The starting design is a 118-residue nanobody (VHH) modelled against a bacterial DUF1653 domain-containing protein, where it sits across a helix and the neighbouring strands and loops. All structures here are computer models, and every effect on binding is predicted from them rather than measured.

Target sequence: MTETEARALATHRHYKGGLYRVIGVARHSETEEAMIVYEHLWPHERGLWVRPAAMFNETLADGTPRFAPLDIPL

Starting binder sequence: QVQLVESGGGLVQAGGSLRLSCVVSGSIPGPYIMGWYRQAPGKQRELVAAIRSSGYIYYVDSVKGRFTISKDNAKKTVYLQMNSLKPEDTADYFCNLLAVGVIPREVWGQGTQVTVSS

Folding the sequences together gives this model.
Amino acid sequence: MTETEARALATHRHYKGGLYRVIGVARHSETEEAMIVYEHLWPHERGLWVRPAAMFNETLADGTPRFAPLDIPL
Amino acid sequence: QVQLVESGGGLVQAGGSLRLSCVVSGSIPGPYIMGWYRQAPGKQRELVAAIRSSGYIYYVDSVKGRFTISKDNAKKTVYLQMNSLKPEDTADYFCNLLAVGVIPREVWGQGTQVTVSS
Repeated sequence: MTETEARALATHRHYKGGLYRVIGVARHSETEEAMIVYEHLWPHERGLWVRPAAMFNETLADGTPRFAPLDIPL
Repeated sequence: QVQLVESGGGLVQAGGSLRLSCVVSGSIPGPYIMGWYRQAPGKQRELVAAIRSSGYIYYVDSVKGRFTISKDNAKKTVYLQMNSLKPEDTADYFCNLLAVGVIPREVWGQGTQVTVSS
């Protein structure tokens, strides 16, 4: 997928610059932990991923979000 | 509770035009991304056009200059104007909405068939 297409579809930007699309929240069937369901759009190969919500929403030591929401005011 | 209802599909001869509509029912909390996707028999579903609540618009190369995506915020409707239709545009067309927020939610419409005859 091109960067231009990914910028149209992305919900988040990773702190290293990658573009991602969160498509939902699921529950882990055994632990009931909230899991973020998301796509890696760009760069490189697209992929569908899942990660615990706490890990997805974490901030780095300098306060930078690991995945910064797009289109949400500061 | 958000639902998408598509309309406007049908049979049209090559060179003709159709206008697809996608009406959003319910409230959309915060920013969103809406798009039109299509799926021809035996192919994967592909993006056709997208519009963000910010106004950013994207088209795939195969439809640039022929298709126009637009929105009417008062009617909560997104349109796809399809001009200069080709047989290769034949597909099921699906509306998609992704509400961007603390709890993102993706919604698909049921689809509307577009058939372009030569």

Numbering is sequential along each chain and follows no antibody scheme. The binder covers the target helix at T4, E5, A8 and L9 with I33 of CDR1, L47 of the framework, and Y56 and Y58 of CDR2. Binder R52 hydrogen bonds to the backbone at the end of that helix and forms a salt bridge with target D71, which binder P31 also touches. In CDR3, N96, L98, V100, P104 and E106 meet the target strands at T11, R21, V22 and I23. Each step mutates the best design so far and is compared with it.

The first step is Y58F, in CDR2, which leaves predicted binding essentially unchanged. Phenylalanine lies against target T4, E5 and A8 just as tyrosine does, suggesting that the hydroxyl adds little. The salt bridge from binder R52 to target D71 disappears without evident cost. The mutation is not kept.

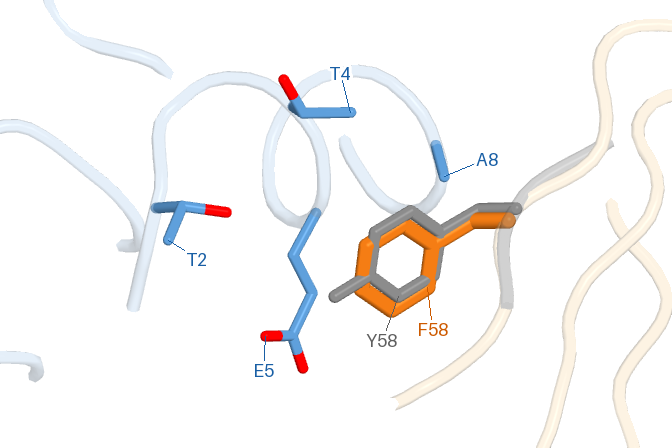
Y58F near target T4, E5 and A8, with the old side chain in gray, the new one in orange and target residues in blue. Each close-up shows one of several predicted models, with close polar atoms joined by dashes; the description keeps to bonds found in a majority of the models.

The outcome of R52W, also in CDR2, is a large loss of predicted binding. Arginine hydrogen bonds to the backbone of target R7, A8 and A10 and pairs with target D71, whereas the tryptophan variant cannot be placed reliably on the target. A rigid, neutral ring probably cannot replace arginine's fan of hydrogen bond donors. R52 stays.

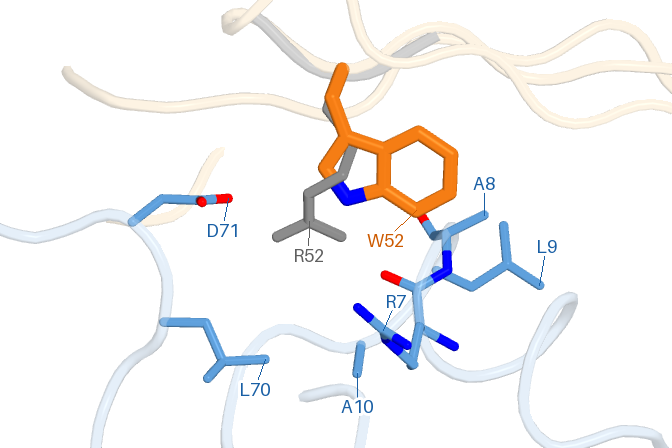
R52W laid onto the earlier design's pose, with target R7, A8, A10 and D71.

The A50V form of the binder is predicted to grip the target more tightly. Alanine at this CDR2 position only grazes target A8 and L9, while valine rests against A8, although binder I33 loses its packing with target L9. The added methyl groups probably fill a small nonpolar gap over the helix. A50V is carried forward.

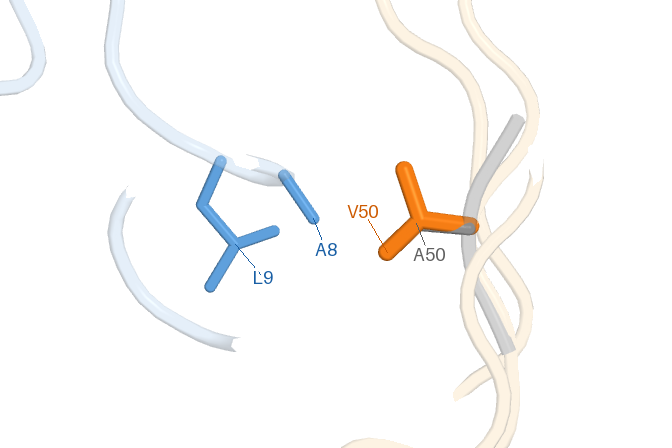
A50V beside target A8 and L9.

For V100T, in CDR3, the computed binding outcome against the best design so far is a gain. The two side chains have similar shapes, and both contact target T11. A hydroxyl may suit that polar neighbour better than a methyl group, but no new contact accounts for the difference. V100T is kept.

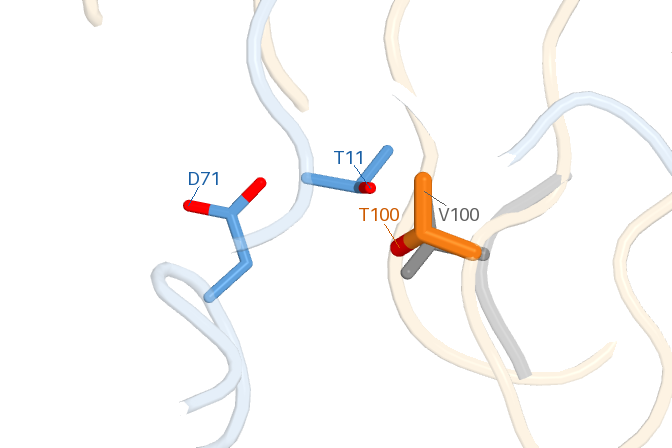
V100T with target T11 and D71.

The next step is V50A, a reversion in CDR2, and it greatly weakens predicted binding. Valine's packing against target A8 gives way to a faint alanine contact with target L9, and binder I33 regains its own packing on that leucine. The result supports the idea that alanine leaves this space underfilled. V50 stays.

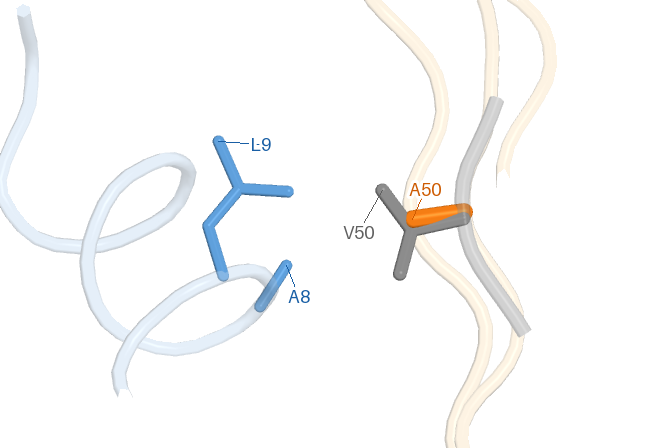
V50A beside target A8 and L9.

The outcome of S54N, in CDR2, is no real change in modelled binding. Serine has no lasting contact, while asparagine hydrogen bonds to the backbone of target I72. Binder L98 and E106 gain packing with target V22 and I23, respectively, and binder P31 loses target D71. The new bond may only repay the cost of shedding water, and the mutation is not adopted at this step.

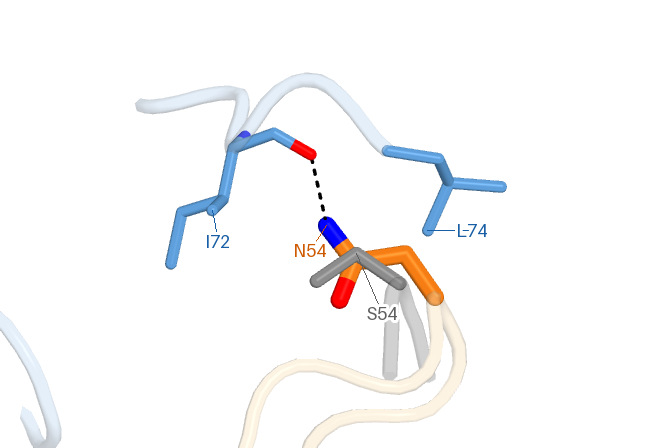
S54N with target I72 and L74.

The Y58R form of the binder is expected to hold the target far less tightly. The CDR2 tyrosine covers target T4, E5 and A8, but with arginine no dependable binding arrangement emerges. Although target E5 offers an opposite charge, the tolerance of phenylalanine and not arginine suggests that this helix face needs an aromatic ring. The mutation is dropped.

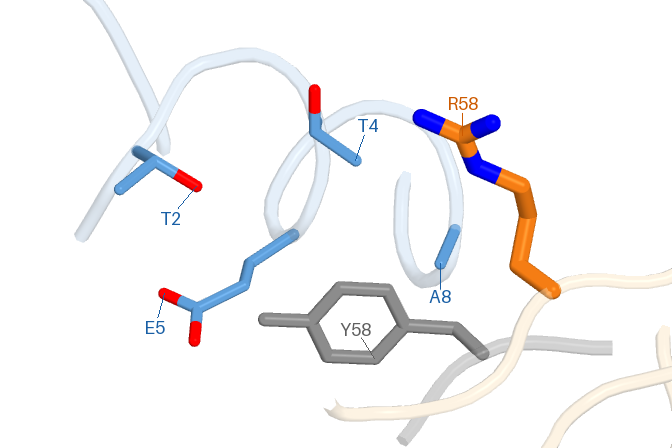
Y58R near target T4, E5 and A8.

For R52K, the predicted binding outcome is a loss. Lysine at this CDR2 position keeps the salt bridge to target D71 and lies against target A8, but it hydrogen bonds only to the backbone of target R7, giving up the bonds to A8 and A10. Binder P31 and T100 also lose target D71 and T11, respectively. Positive charge alone thus seems insufficient, probably because only arginine's branched head spans these backbone carbonyls. R52 is retained.

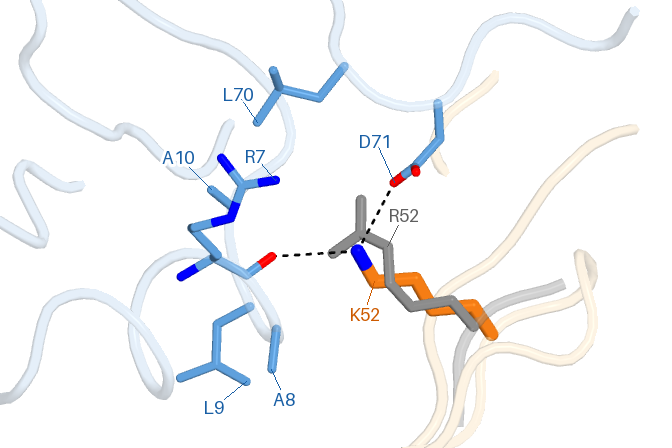
R52K with target R7, A8, A10 and D71.

The following step combines S54N and Y58F in CDR2, and predicted binding stays about the same. Phenylalanine preserves the ring's contacts with target T4, E5 and A8. Asparagine, replacing a serine with no steady partner, now just brushes target D71, which binder P31 no longer packs against. The pair is as neutral as each mutation alone and is set aside.

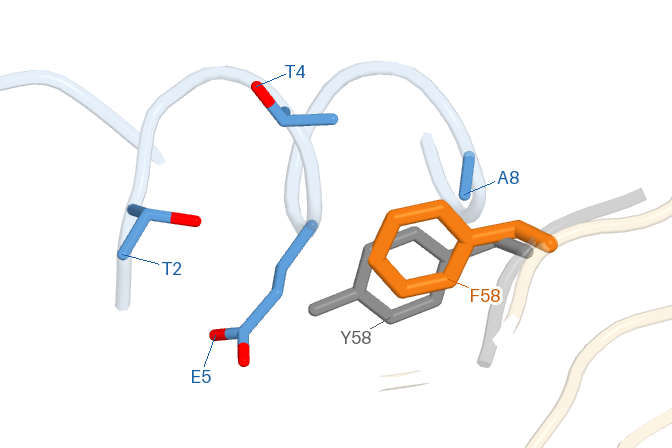
Y58F in the double mutant, near target T4, E5 and A8.

The outcome of S54N and Y58F together with V102K, in CDR3, is a gain in predicted binding. N54 now lies against target L74, and F58 keeps the helix contacts. Binder E106 gains packing with target I23 but approaches the like-charged target E39, while binder P31 and T100 lose target D71 and T11. Only V102K separates this variant from the previous one, so it appears responsible, at least alongside the other two. Neither valine nor lysine there touches the target steadily, leaving the mechanism unclear. All three mutations are carried forward.

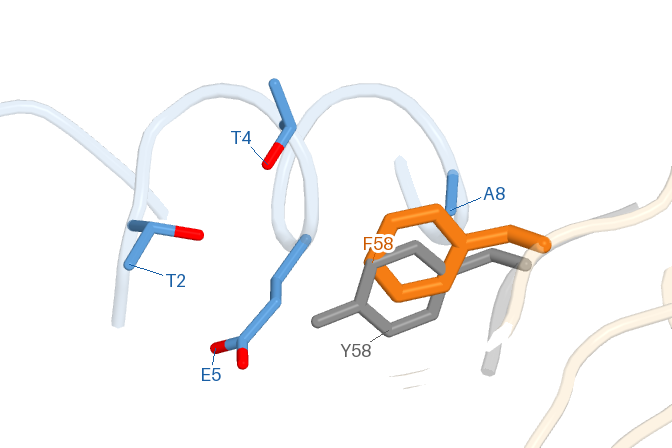
Y58F in the triple mutant, near target T4, E5 and A8.

The A99Q form of the binder is predicted to grip the target about as tightly as before. Neither alanine nor glutamine at this CDR3 position makes a lasting contact, so the longer polar side chain probably has nothing to engage. A99 stays.

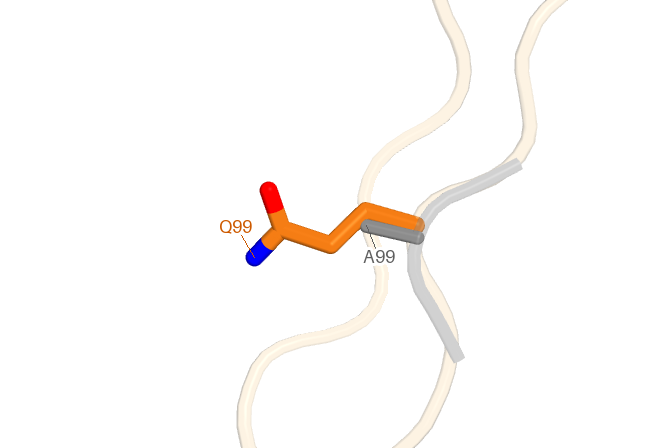
A99Q, with no target residue close enough to be drawn.

For L98K, in CDR3, the computed binding outcome is a large loss. Leucine nestles against target R21 and I23, whereas the lysine variant finds no convincing position on the target. The likely reason is that lysine both removes branched hydrophobic packing and brings a positive charge next to the target arginine. L98 stays.

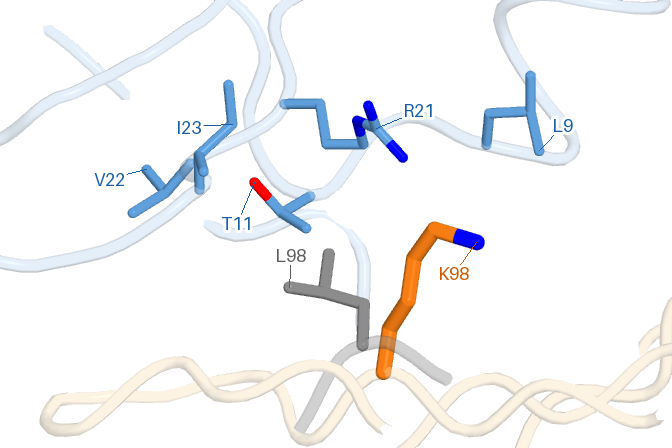
L98K with target T11, R21, V22 and I23.

The next step makes V50L, R52Y and Y56W together in CDR2, and it severely reduces predicted binding. Beforehand, V50 contacts target A8 and L9, Y56 contacts target A8, and R52 bonds to the target backbone. Afterwards the complex cannot be modelled with confidence. Losing arginine is a plausible cause given the earlier steps, but the two bulkier neighbours could also crowd the helix. None of the three is kept.

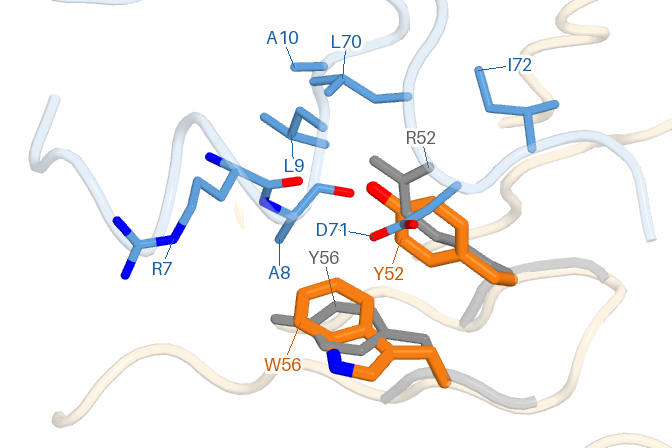
R52Y and Y56W laid onto the earlier design's pose, with target R7, A8, A10 and I72.

The outcome of S53I, in CDR2, is a loss of modelled binding. Neither side chain has a steady target contact, yet binder V50 loses target L9 and binder N54 loses target L74. Binder T100 regains target T11 and binder E106 moves away from target E39, without making up the difference. The bulkier residue may act indirectly by shifting the loop. S53 is retained.

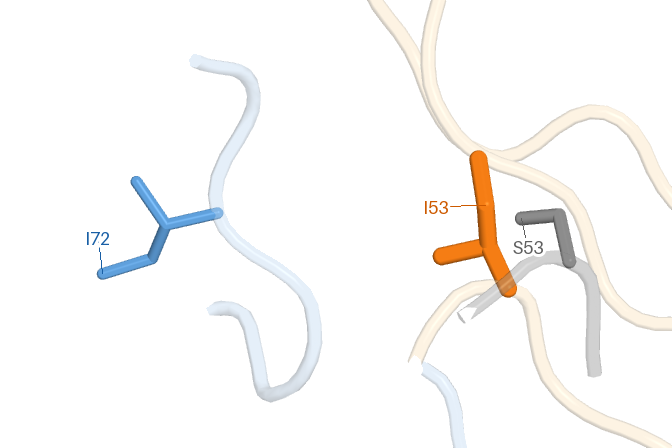
S53I with target I72.

The F58Y form of the binder is expected to hold the target about equally well. Either CDR2 ring covers target T4, E5 and A8. Binder L98 and T100 pick up target V22 and T11, and binder E106 leaves the vicinity of target E39, with no clear net effect. The hydroxyl again seems optional, and F58 stays.

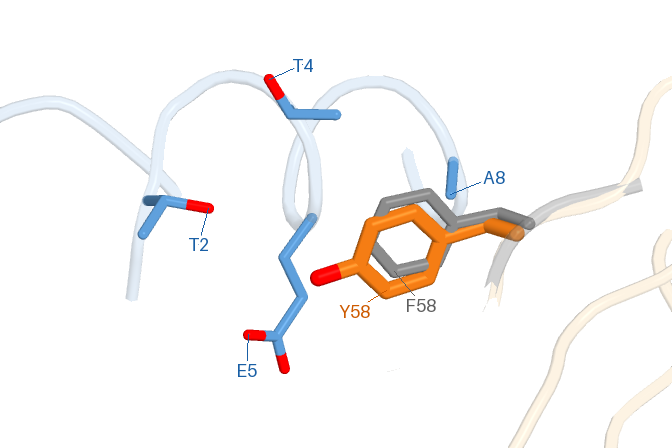
F58Y near target T4, E5 and A8.

For V50I with R52Y, both in CDR2, the predicted binding outcome is a large loss. Valine's packing against target A8 and L9 and arginine's bonds to the backbone of target R7, A8 and A10 give way to a complex with no reliable geometry. This fits every other replacement of R52, although the separate effect of isoleucine is unknown. Both mutations are dropped.

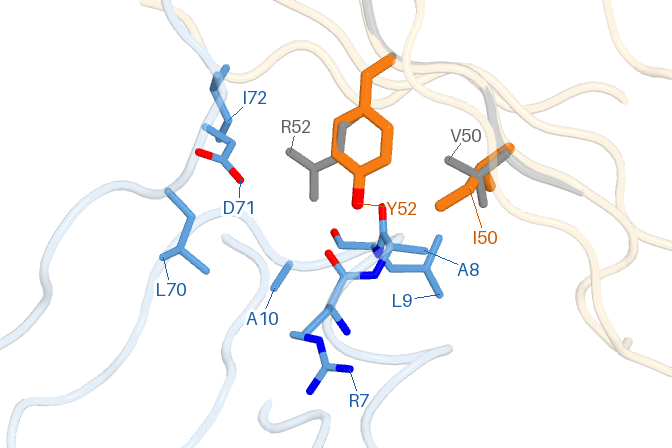
R52Y and V50I laid onto the earlier design's pose, with target R7, A8, L9 and A10.

The next step pairs P31K in CDR1 with R105Y in CDR3, and it improves predicted binding. Proline's contact with target P73 is lost, and lysine forms no steady replacement. Tyrosine, like the arginine before it, only skims target I23. These contacts do not explain the gain, and neither mutation can be credited alone. Both are carried forward.

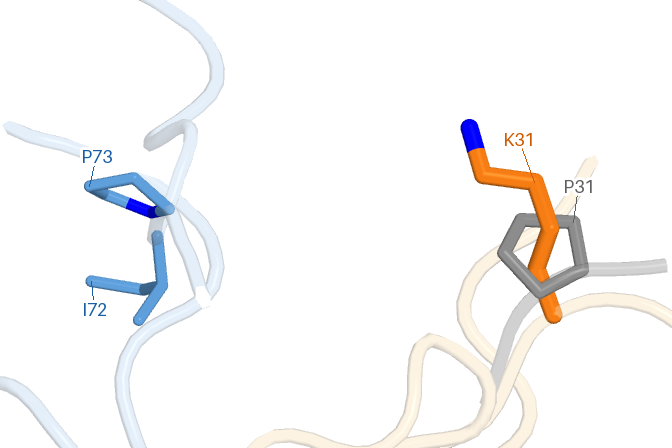
P31K with target I72 and P73.

The outcome of I33P in CDR1 with Y105L in CDR3 is a large loss of predicted binding. I33 lightly touches target A8 through T11 and R21, and Y105 grazes target I23, but the variant has no trustworthy placement. Proline may distort the binder's backbone, since it restricts rotation and lacks an amide hydrogen, though its effect cannot be separated from that of Y105L. Neither is kept.

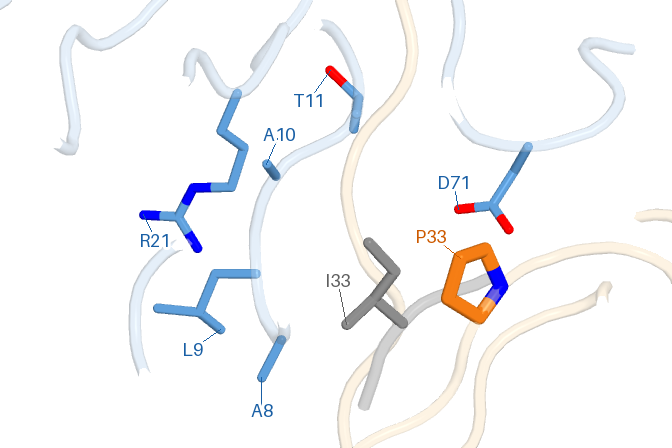
I33P with target A8, L9, A10, T11 and R21.

The best design overall carries P31K, A50V, S54N, Y58F, V100T, V102K and R105Y. It is predicted to bind far better than the starting design, and its interface is modelled with confidence.

Final binder sequence: QVQLVESGGGLVQAGGSLRLSCVVSGSIPGKYIMGWYRQAPGKQRELVAVIRSNGYIFYVDSVKGRFTISKDNAKKTVYLQMNSLKPEDTADYFCNLLATGKIPYEVWGQGTQVTVSS

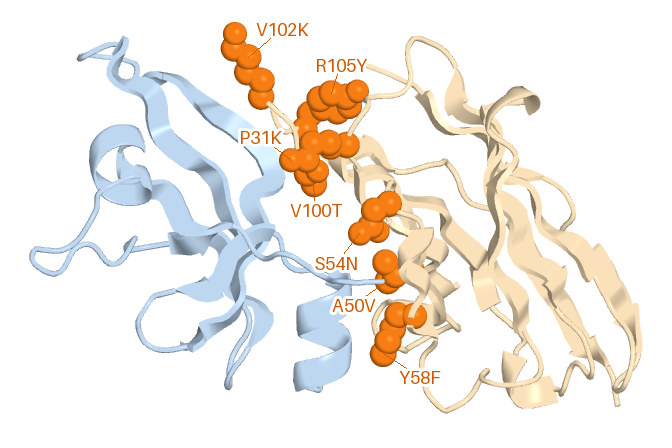
The whole final complex, with the target in pale blue, the binder in pale orange and side chains that differ from the start as orange spheres.

Against this target, the predictions favor a binder that fits closely over the helix and bonds to the backbone at its end. That means arginine at binder position 52 to reach target R7, A8 and A10, valine rather than alanine at position 50 over target A8 and L9, and phenylalanine or tyrosine at position 58 across target T4, E5 and A8. On the strands, they favor a hydrophobic leucine at binder position 98 against target R21 and I23. Binder N96 and E106 add polar bonds to target R21, and binder P104 covers target V22, G24 and V25, though no step tests these three.

Around that core, the predictions favor binder T100, K102 in the company of N54 and F58, and the K31 and Y105 pair, for reasons the contacts leave open. They disfavor replacing binder R52, even with lysine, placing a positive charge at position 58 or 98, putting isoleucine at position 53, and combining proline at position 33 with leucine at position 105.